Reshaping a nanobody against an archaeal cupin protein

The target is a cupin type-2 domain-containing protein from Archaea: MSRIEVVRGSELGVGDSTQGIIRRKAFDSETAIVSLSQVAPGIVSGWHHHGTRQLYGFIVSGRLQLEYFLSKQEIADLNVGDFFYIPAELVHRDLNPNKDRELVVVNILVGSGPAVINVDSPSGKIR

The starting binder is a nanobody of 120 residues: EVQLVESGGGVVQPGGSLRLSCAASGFTLSLFNLYWYRQAAGIERELIASIDPDGSTQYVDSVKGRFTISRDNSENTMYLQMNSLRAEDTGLYYCAAFGLERIFDPKNYWGQGTLVTVSS

Predicted complex (target, then binder):
Amino acid sequence: MSRIEVVRGSELGVGDSTQGIIRRKAFDSETAIVSLSQVAPGIVSGWHHHGTRQLYGFIVSGRLQLEYFLSKQEIADLNVGDFFYIPAELVHRDLNPNKDRELVVVNILVGSGPAVINVDSPSGKIR
Amino acid sequence: EVQLVESGGGVVQPGGSLRLSCAASGFTLSLFNLYWYRQAAGIERELIASIDPDGSTQYVDSVKGRFTISRDNSENTMYLQMNSLRAEDTGLYYCAAFGLERIFDPKNYWGQGTLVTVSS
């Protein structure tokens, strides 16, 4: 039966772990995962990517710095109300530079495969 | 009134143990991510342990195997069991609770801190 599904913020499911990020899921379907990330004040997460999934995000609260490498170090600096996009297979890590406020991010991961792949370094090599 | 109140700090010898408590009033801890931070003199406050509503824990390397974070939702209290204490564990220990009832109403509560001194 087709009906509108509601998941209350108090009833989110368990999400995949990255050091320094608590993830919880609202929806986990064949084509998308809709999730929420929480990062404590001052935390720098482990390095990770999302495999073949593309990530669209929105900053609900706090400040997010996304660190990644192309030819050099890059930092995307995001504030509440900003939307962002992370391409498939791009290794990055999340920084919450706010010393007093938790970072809260809504994520939509489009595609299939693992929701997160944790790696040991910004080059993506697993040791 | 919303409060987090730490207790259990004190002076202890190296190798000793302490148990810190963080009691909440004015709100219910059950849906909150809970954290212990510490601040040594001259250093920025740092996260040392976390526990989510499902009971999953994370620790920084410097405390792994020595410290245990736990929660007791029926007593509205979080704990930090600290074993094998070292001089570098000296500092002010804060508890924090961050949670959401709705996505656009995040709650960020901090305690006032309890002092732990490890000295011979």
């Amino acid at each position: 039966m087709s009906r509108i599904e509601v998941v209350r913020g108090s009833e989110l499911g368990v999400g995949d772990s990255t050091q320094g990020i608590i993830r919880r899921k609202a929806f986990d379907s064949e084509t998308a995962i809709v999730s929420l990330s929480q990062v404590a004040p001052g935390i720098v997460s482990g390095w990770h990517h999302h495999g073949t999934r593309q990530l669209y995000g929105f900053i609900v609260s706090g400040r997010l710095q996304l660190e990644y490498f192309l030819s050099k170090q890059e930092i995307a600096d995001l504030n509440v109300g900003d939307f962002f996009y992370i391409p498939a297979e791009l290794v990055h890590r999340d920084l919450n530079p706010n010393k007093d406020r938790e970072l809260v991010v809504v994520n939509i991961l489009v595609g299939s495969g693992p929701a997160v792949i944790n790696v040991d370094s910004p080059s993506g090599k697993i040791r | 009134e919303v409060q987090l109140v730490e207790s259990g700090g004190g002076v202890v010898q190296p190798g000793g143990s302490l148990r810190l408590s963080c009691a909440a009033s004015g709100f219910t801890l059950s849906l909150f991510n809970l954290y212990w931070y510490r601040q040594a003199a001259g250093i920025e406050r740092e996260l040392i342990a976390s526990i989510d509503p499902d009971g999953s824990t994370q620790y920084v390397d410097s405390v792994k195997g020595r410290f245990t974070i736990s929660r007791d939702n029926s007593e509205n209290t979080m704990y930090l069991q600290m074993n094998s204490l070292r001089a570098e564990d000296t500092g002010l220990y804060y508890c924090a609770a961050f949670g959401l009832e709705r996505i656009f109403d995040p709650k960020n509560y901090w305690g006032q801190g309890t002092l732990v001194t490890v000295s011979s």

The site combines target strands, carrying I22, R24, L36 and Q38, with loops that include V14, P41 and the charged run K99, D100, R101 and E102. Numbering is sequential along each chain, with no antibody scheme. All structures and outcomes here are computed predictions, and no binding has been measured. Each trial mutates the baseline, the best design so far.

Q: What does N108D do in the binder's CDR3?

A: The modelled interface deteriorates sharply. Binder N108 rests against target R101 and hydrogen bonds to the backbone of E102; with aspartate, the nanobody cannot be placed reliably. Aspartate keeps the shape but loses the amide donor, and its charge may be unwelcome near target D100 and E102.

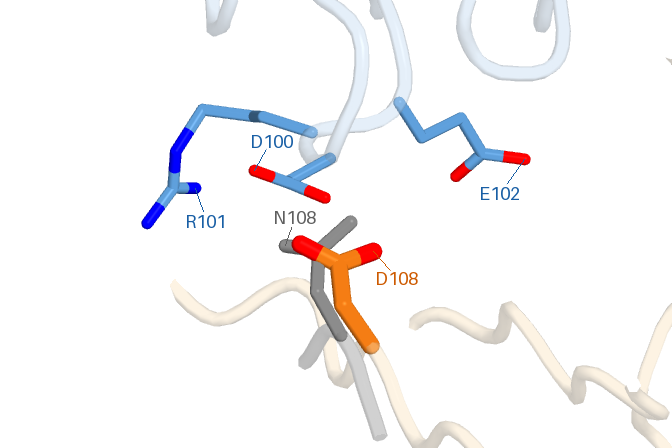
N108D beside target D100, R101 and E102, with the old side chain gray, the new one orange and target residues blue. Here and below, any dashes link polar atoms that lie close in one sampled model; the discussion ignores those that don't recur across predictions.

Q: How does F98R/N108F, both in CDR3, fare?

A: Again the modelled interface deteriorates severely, and no dependable binding arrangement emerges. Binder F98 lies against target P41 and E102, and arginine replaces its ring with a flexible, charged chain. Phenylalanine at 108 cannot make asparagine's hydrogen bond. Either mutation could be responsible.

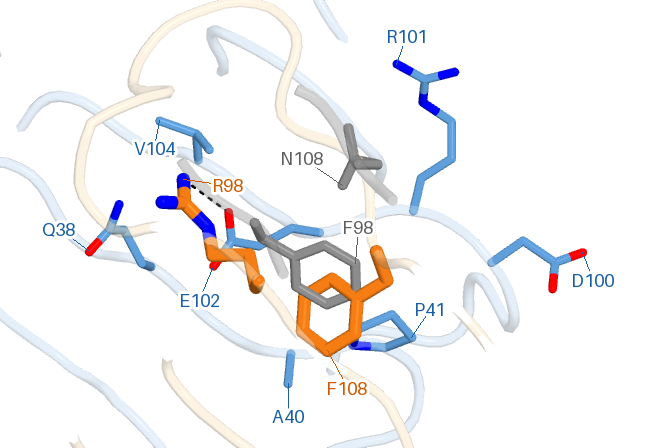
F98R/N108F among target residues including P41, R101 and E102.

Q: What follows from N33S in CDR1?

A: A large deterioration of the modelled interface follows. Binder N33 touches target I22 and hydrogen bonds to Q38, while the serine variant has no trustworthy placement. Serine is also polar, but probably too short to do the same work. The starting design remains the baseline.

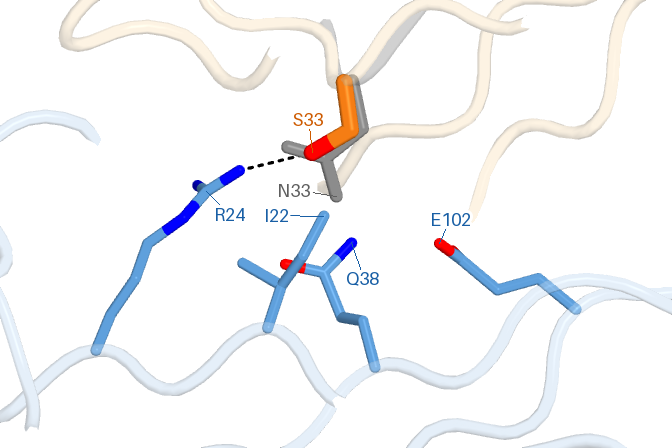
N33S with target I22, R24, Q38 and E102.

Q: What does D52T do in CDR2?

A: The modelled interface improves, and D52T is carried forward. Both side chains sit against target I22, so the partner is unchanged. Threonine removes a charge and offers a methyl group, which plausibly makes it a better neighbour for a hydrophobic isoleucine.

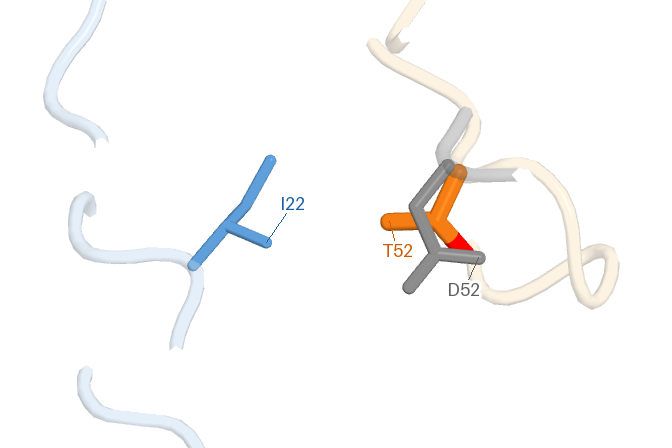
D52T next to target I22.

Q: How does D54E/R102S, in CDR2 and CDR3, fare?

A: It improves the modelled interface, and both mutations join the baseline. Binder D54 touches target V14, whereas the longer glutamate forms a salt bridge with R24. Binder position 102 has no lasting contact before or after. Elsewhere, binder Q58 gains contact with target T18, and binder V60 with target Q19. The salt bridge is an attractive explanation, but the pair leaves the credit unassigned.

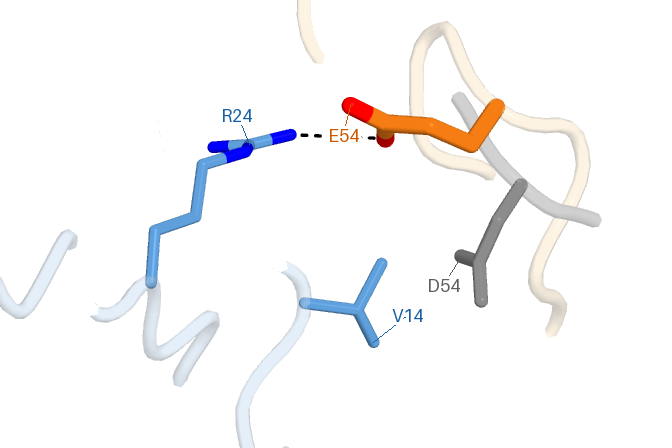
D54E with target V14 and R24.

Q: What follows from S56I in CDR2?

A: The modelled interface improves, so I56 stays. Serine here has no consistent partner, while isoleucine reaches target V14. The larger, nonpolar side chain probably helps by shielding some of that valine from water.

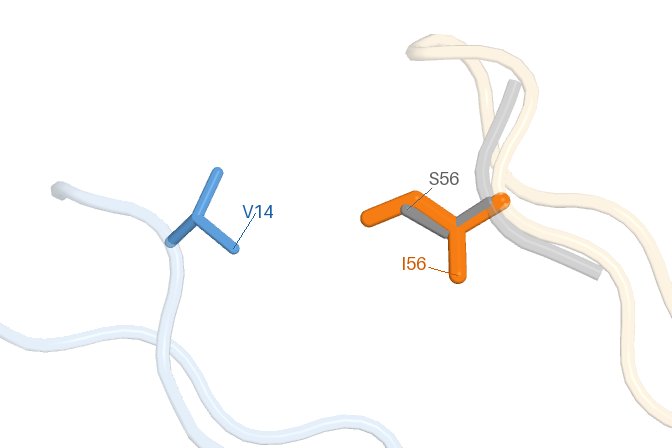
S56I next to target V14.

Q: What happens with F104L in CDR3?

A: The modelled interface is essentially unchanged, and the baseline keeps F104. Although this binder residue touches target F58 and V60 in the starting design, neither it nor leucine holds a steady contact here. The ring appears dispensable in this setting.

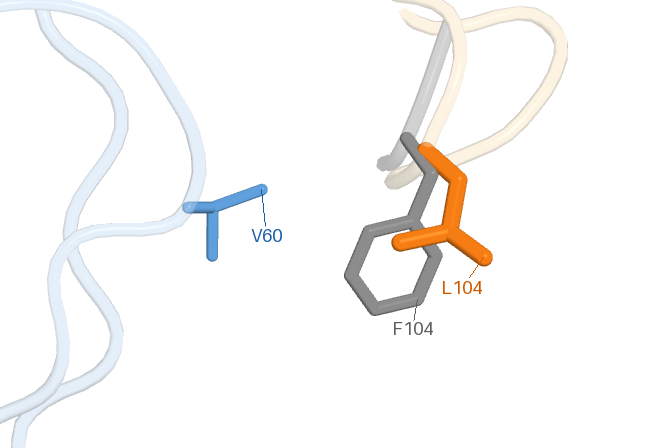
F104L near target V60.

Q: And E101L, in the same binder loop?

A: The modelled interface holds about level, and the mutation is left behind. Neither glutamate nor leucine engages the target consistently. A hydrophobic side chain presumably offers little when it has no surface to cover.

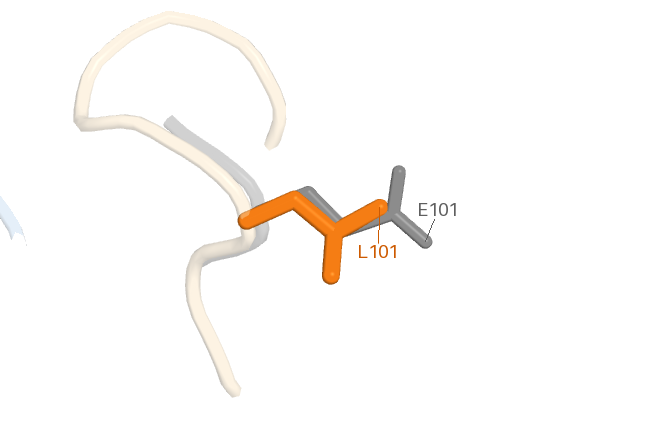
E101L, with no target residue near enough to draw.

Q: What does L29I do in CDR1?

A: It leaves the modelled interface much as it is, and L29 stays. The swap moves a branch within a nonpolar side chain, and neither form has a stable target contact, which fits the lack of effect.

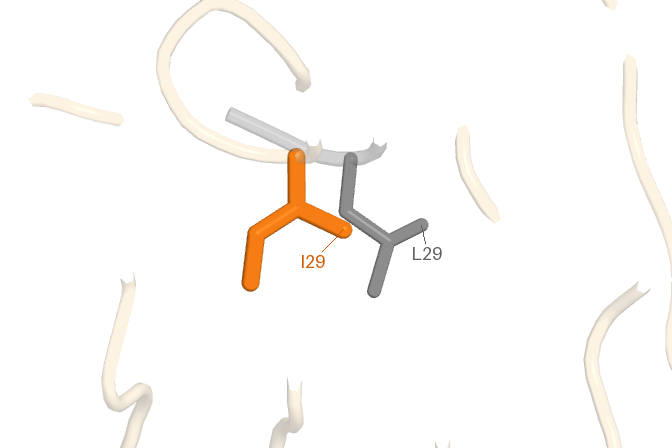
L29I, with no target residue within drawing range.

Q: How does F98R/L100I, both in CDR3, fare?

A: The modelled interface deteriorates drastically. In the baseline, binder F98 meets target P41 and E102, and binder L100 meets target Q38 and V104; the variant cannot be positioned with confidence. Both trials containing F98R end this way, which casts suspicion on arginine, although each includes another mutation.

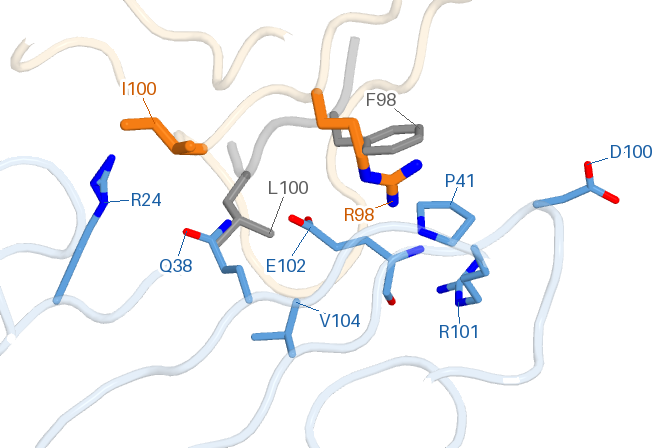
F98R/L100I among target residues including Q38, P41, E102 and V104.

Q: What happens with N33S/F104R, in CDR1 and CDR3?

A: There is a steep deterioration in the modelled interface. Binder N33 sits against target I22, but serine only grazes I22 and Q38. Binder position 104 has no firm contact either way. Binder Q58 also loses its packing against target T18, and L100 parts from target Q38 and V104. Since N33S is damaging alone, it is the likelier cause.

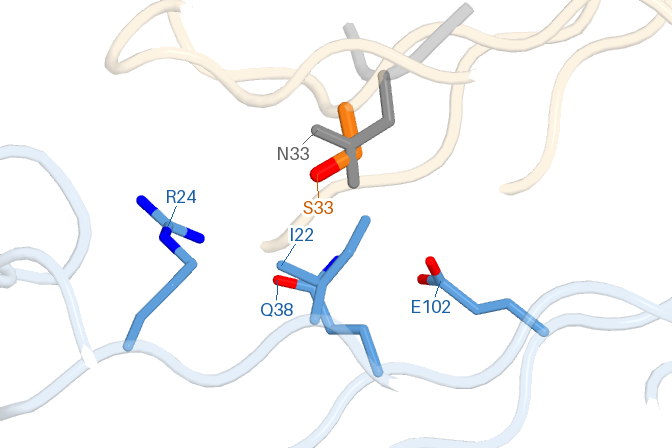
N33S facing target I22, R24, Q38 and E102.

Q: What follows from N33F/F98M, in those same loops?

A: The modelled interface deteriorates greatly. Binder F33 keeps target I22 and adds R24 and Q38, while M98 retains target P41 and E102. Binder Q58 no longer rests on target T18. Touching more residues need not mean fitting better: the ring at 33 may crowd a partly polar spot, though methionine could share the blame.

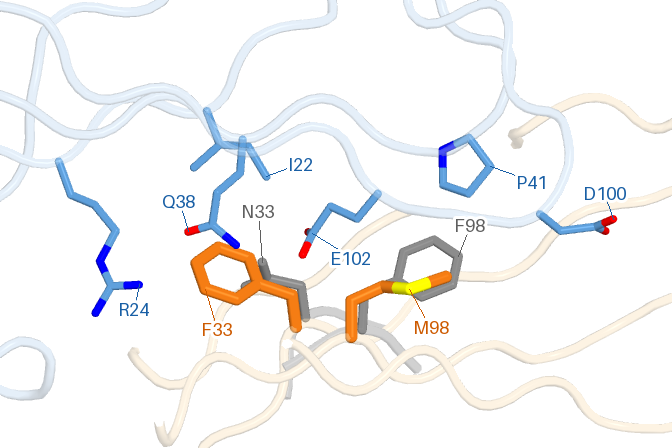
N33F/F98M with target residues including I22, R24, Q38 and P41.

Q: What does E54Y/Y59L do in CDR2?

A: It makes the modelled interface deteriorate sharply. Binder position 54 trades its salt bridge with target R24 for a hydrogen bond to the L12 backbone, and binder position 59 loses a faint contact with target Q19. Binder N33 gains a hydrogen bond to target E102, while Q58 loses its packing on target T18. The new bonds may not repay the lost salt bridge, but Y59L cannot be excluded.

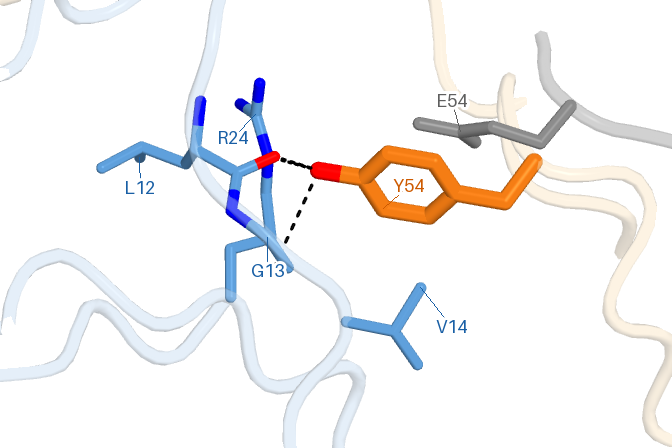
E54Y with target L12, G13, V14 and R24.

Q: How does L31K/D105N, in CDR1 and CDR3, fare?

A: The modelled interface improves, and both mutations enter the baseline. Neither position has a persistent target contact in the preceding baseline or the variant, so contacts do not explain the gain. Together the mutations make the binder more positive, but whether that matters is unknown.

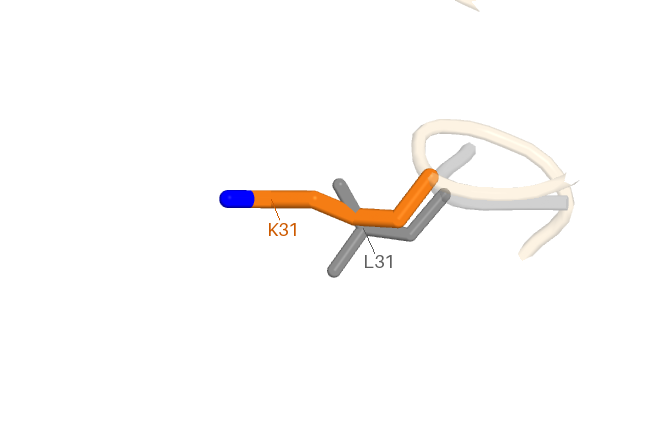
L31K, with no target residue close enough to show.

Q: What happens with Y35F/L100F, in CDR1 and CDR3?

A: Little changes in the quality of the modelled interface, and the baseline stands. Without its hydroxyl, the binder's ring at 35 still lies against target I22 and A40, suggesting that the ring does the work. Binder F100 keeps leucine's contact with target Q38 and adds L36, with no net benefit for the pair.

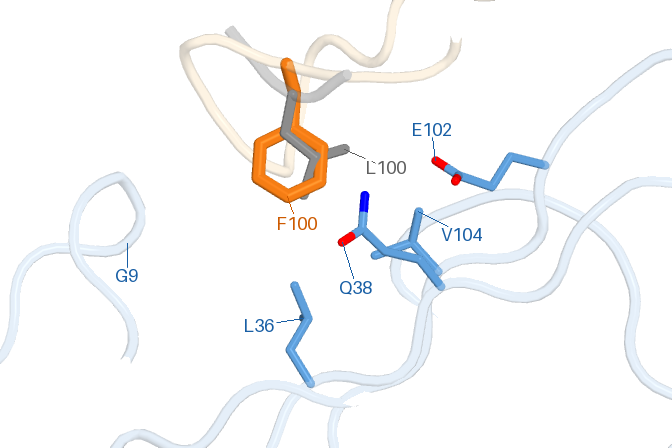
L100F among target residues including L36, Q38 and V104.

Q: What follows from P53A/I103T, in CDR2 and CDR3?

A: The modelled interface deteriorates. Proline and alanine at binder 53 both merely brush target R24, while position 103 shifts from target L36 to target V60. Binder P106 gains target S61, but binder E54 and L100 lose target V14 and Q38, respectively. Lost hydrophobic cover on L36 or a looser CDR2 could account for the result.

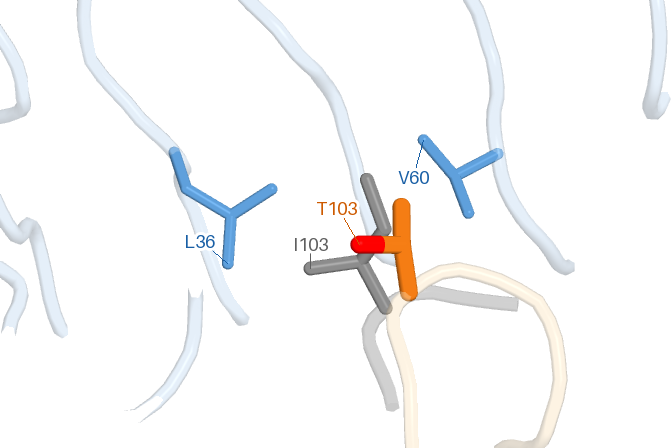
I103T with target L36 and V60.

Q: What does T52G/F98H do, in the same two loops?

A: Here too the modelled interface deteriorates. Glycine at binder 52 gives up target I22, while H98 keeps phenylalanine's partners, target P41 and E102. Binder Q58 and V60 lose their packing against target T18 and Q19. Removing threonine may loosen this edge of the interface, though the more polar ring at 98 may also cost something.

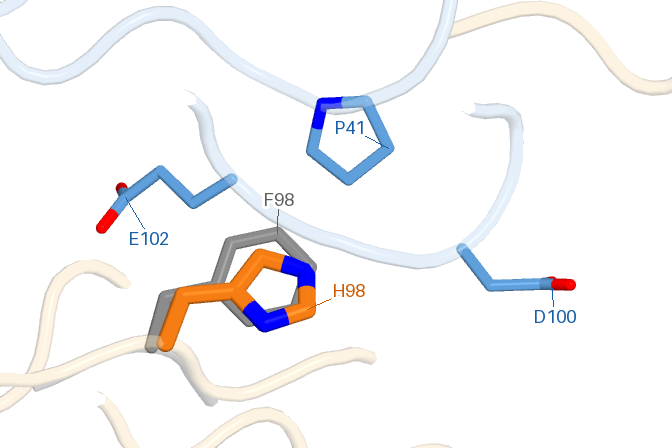
F98H with target P41, D100 and E102.

Q: How does T52D/I103L, again in CDR2 and CDR3, fare?

A: The modelled interface deteriorates, and neither mutation is kept. Binder D52 exchanges threonine's contact with target I22 for a salt bridge to R24, and L103 stays on target L36. Binder F104 gains target F58, while L100 loses target Q38. The result agrees with the earlier preference for threonine, although I103L may contribute. A new salt bridge does not guarantee a gain.

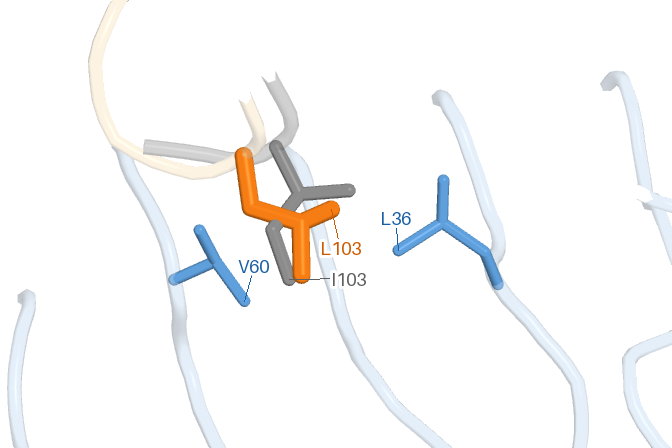
I103L with target L36 and V60.

The best design overall carries L31K/D52T/D54E/S56I/R102S/D105N, and its modelled interface is confidently predicted and greatly improved over the start: EVQLVESGGGVVQPGGSLRLSCAASGFTLSKFNLYWYRQAAGIERELIASITPEGITQYVDSVKGRFTISRDNSENTMYLQMNSLRAEDTGLYYCAAFGLESIFNPKNYWGQGTLVTVSS

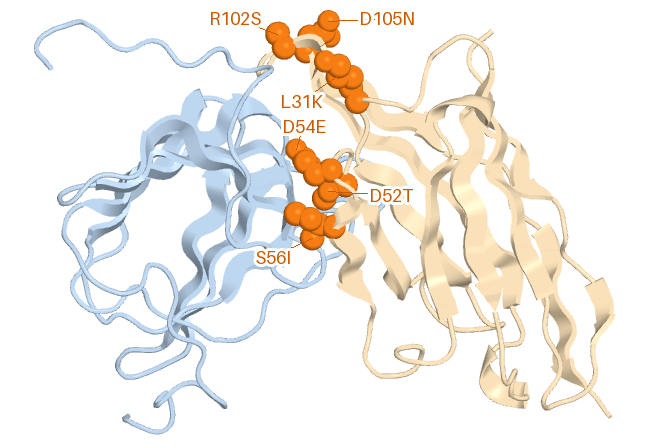
The whole final complex, with the target pale blue, the binder pale orange and side chains that differ from the start as orange spheres.

What the predictions favor is a binder that engages this target with both framework and CDRs. In the binder's framework, Y37 and W110 put rings against target P41, L47 covers target I43, and E44 and R45 pair with the opposite charges of target K99 and D100. These positions are never varied, so their role is inferred from contacts alone.

In CDR2, the predictions favor threonine at 52 against target I22 and a hydrophobic side chain at 56 against target V14, each supported by a single mutation. Glutamate at 54, reaching target R24, has support only from paired mutations, as do binder K31, S102 and N105. In the other loops they favor asparagine at 33 and 108, hydrogen bonding respectively to target R24 and Q38 and to the target E102 backbone. Paired trials also suggest keeping an aromatic ring at binder 35, phenylalanine at 98 and nonpolar side chains at 100 and 103.

The predictions argue against serine at binder 33 and aspartate at 108 and, less directly, against arginine at 98, glycine at 52 or a bulky ring at 33, 54 or 108. They give no reason to add hydrophobic side chains where the target is out of reach.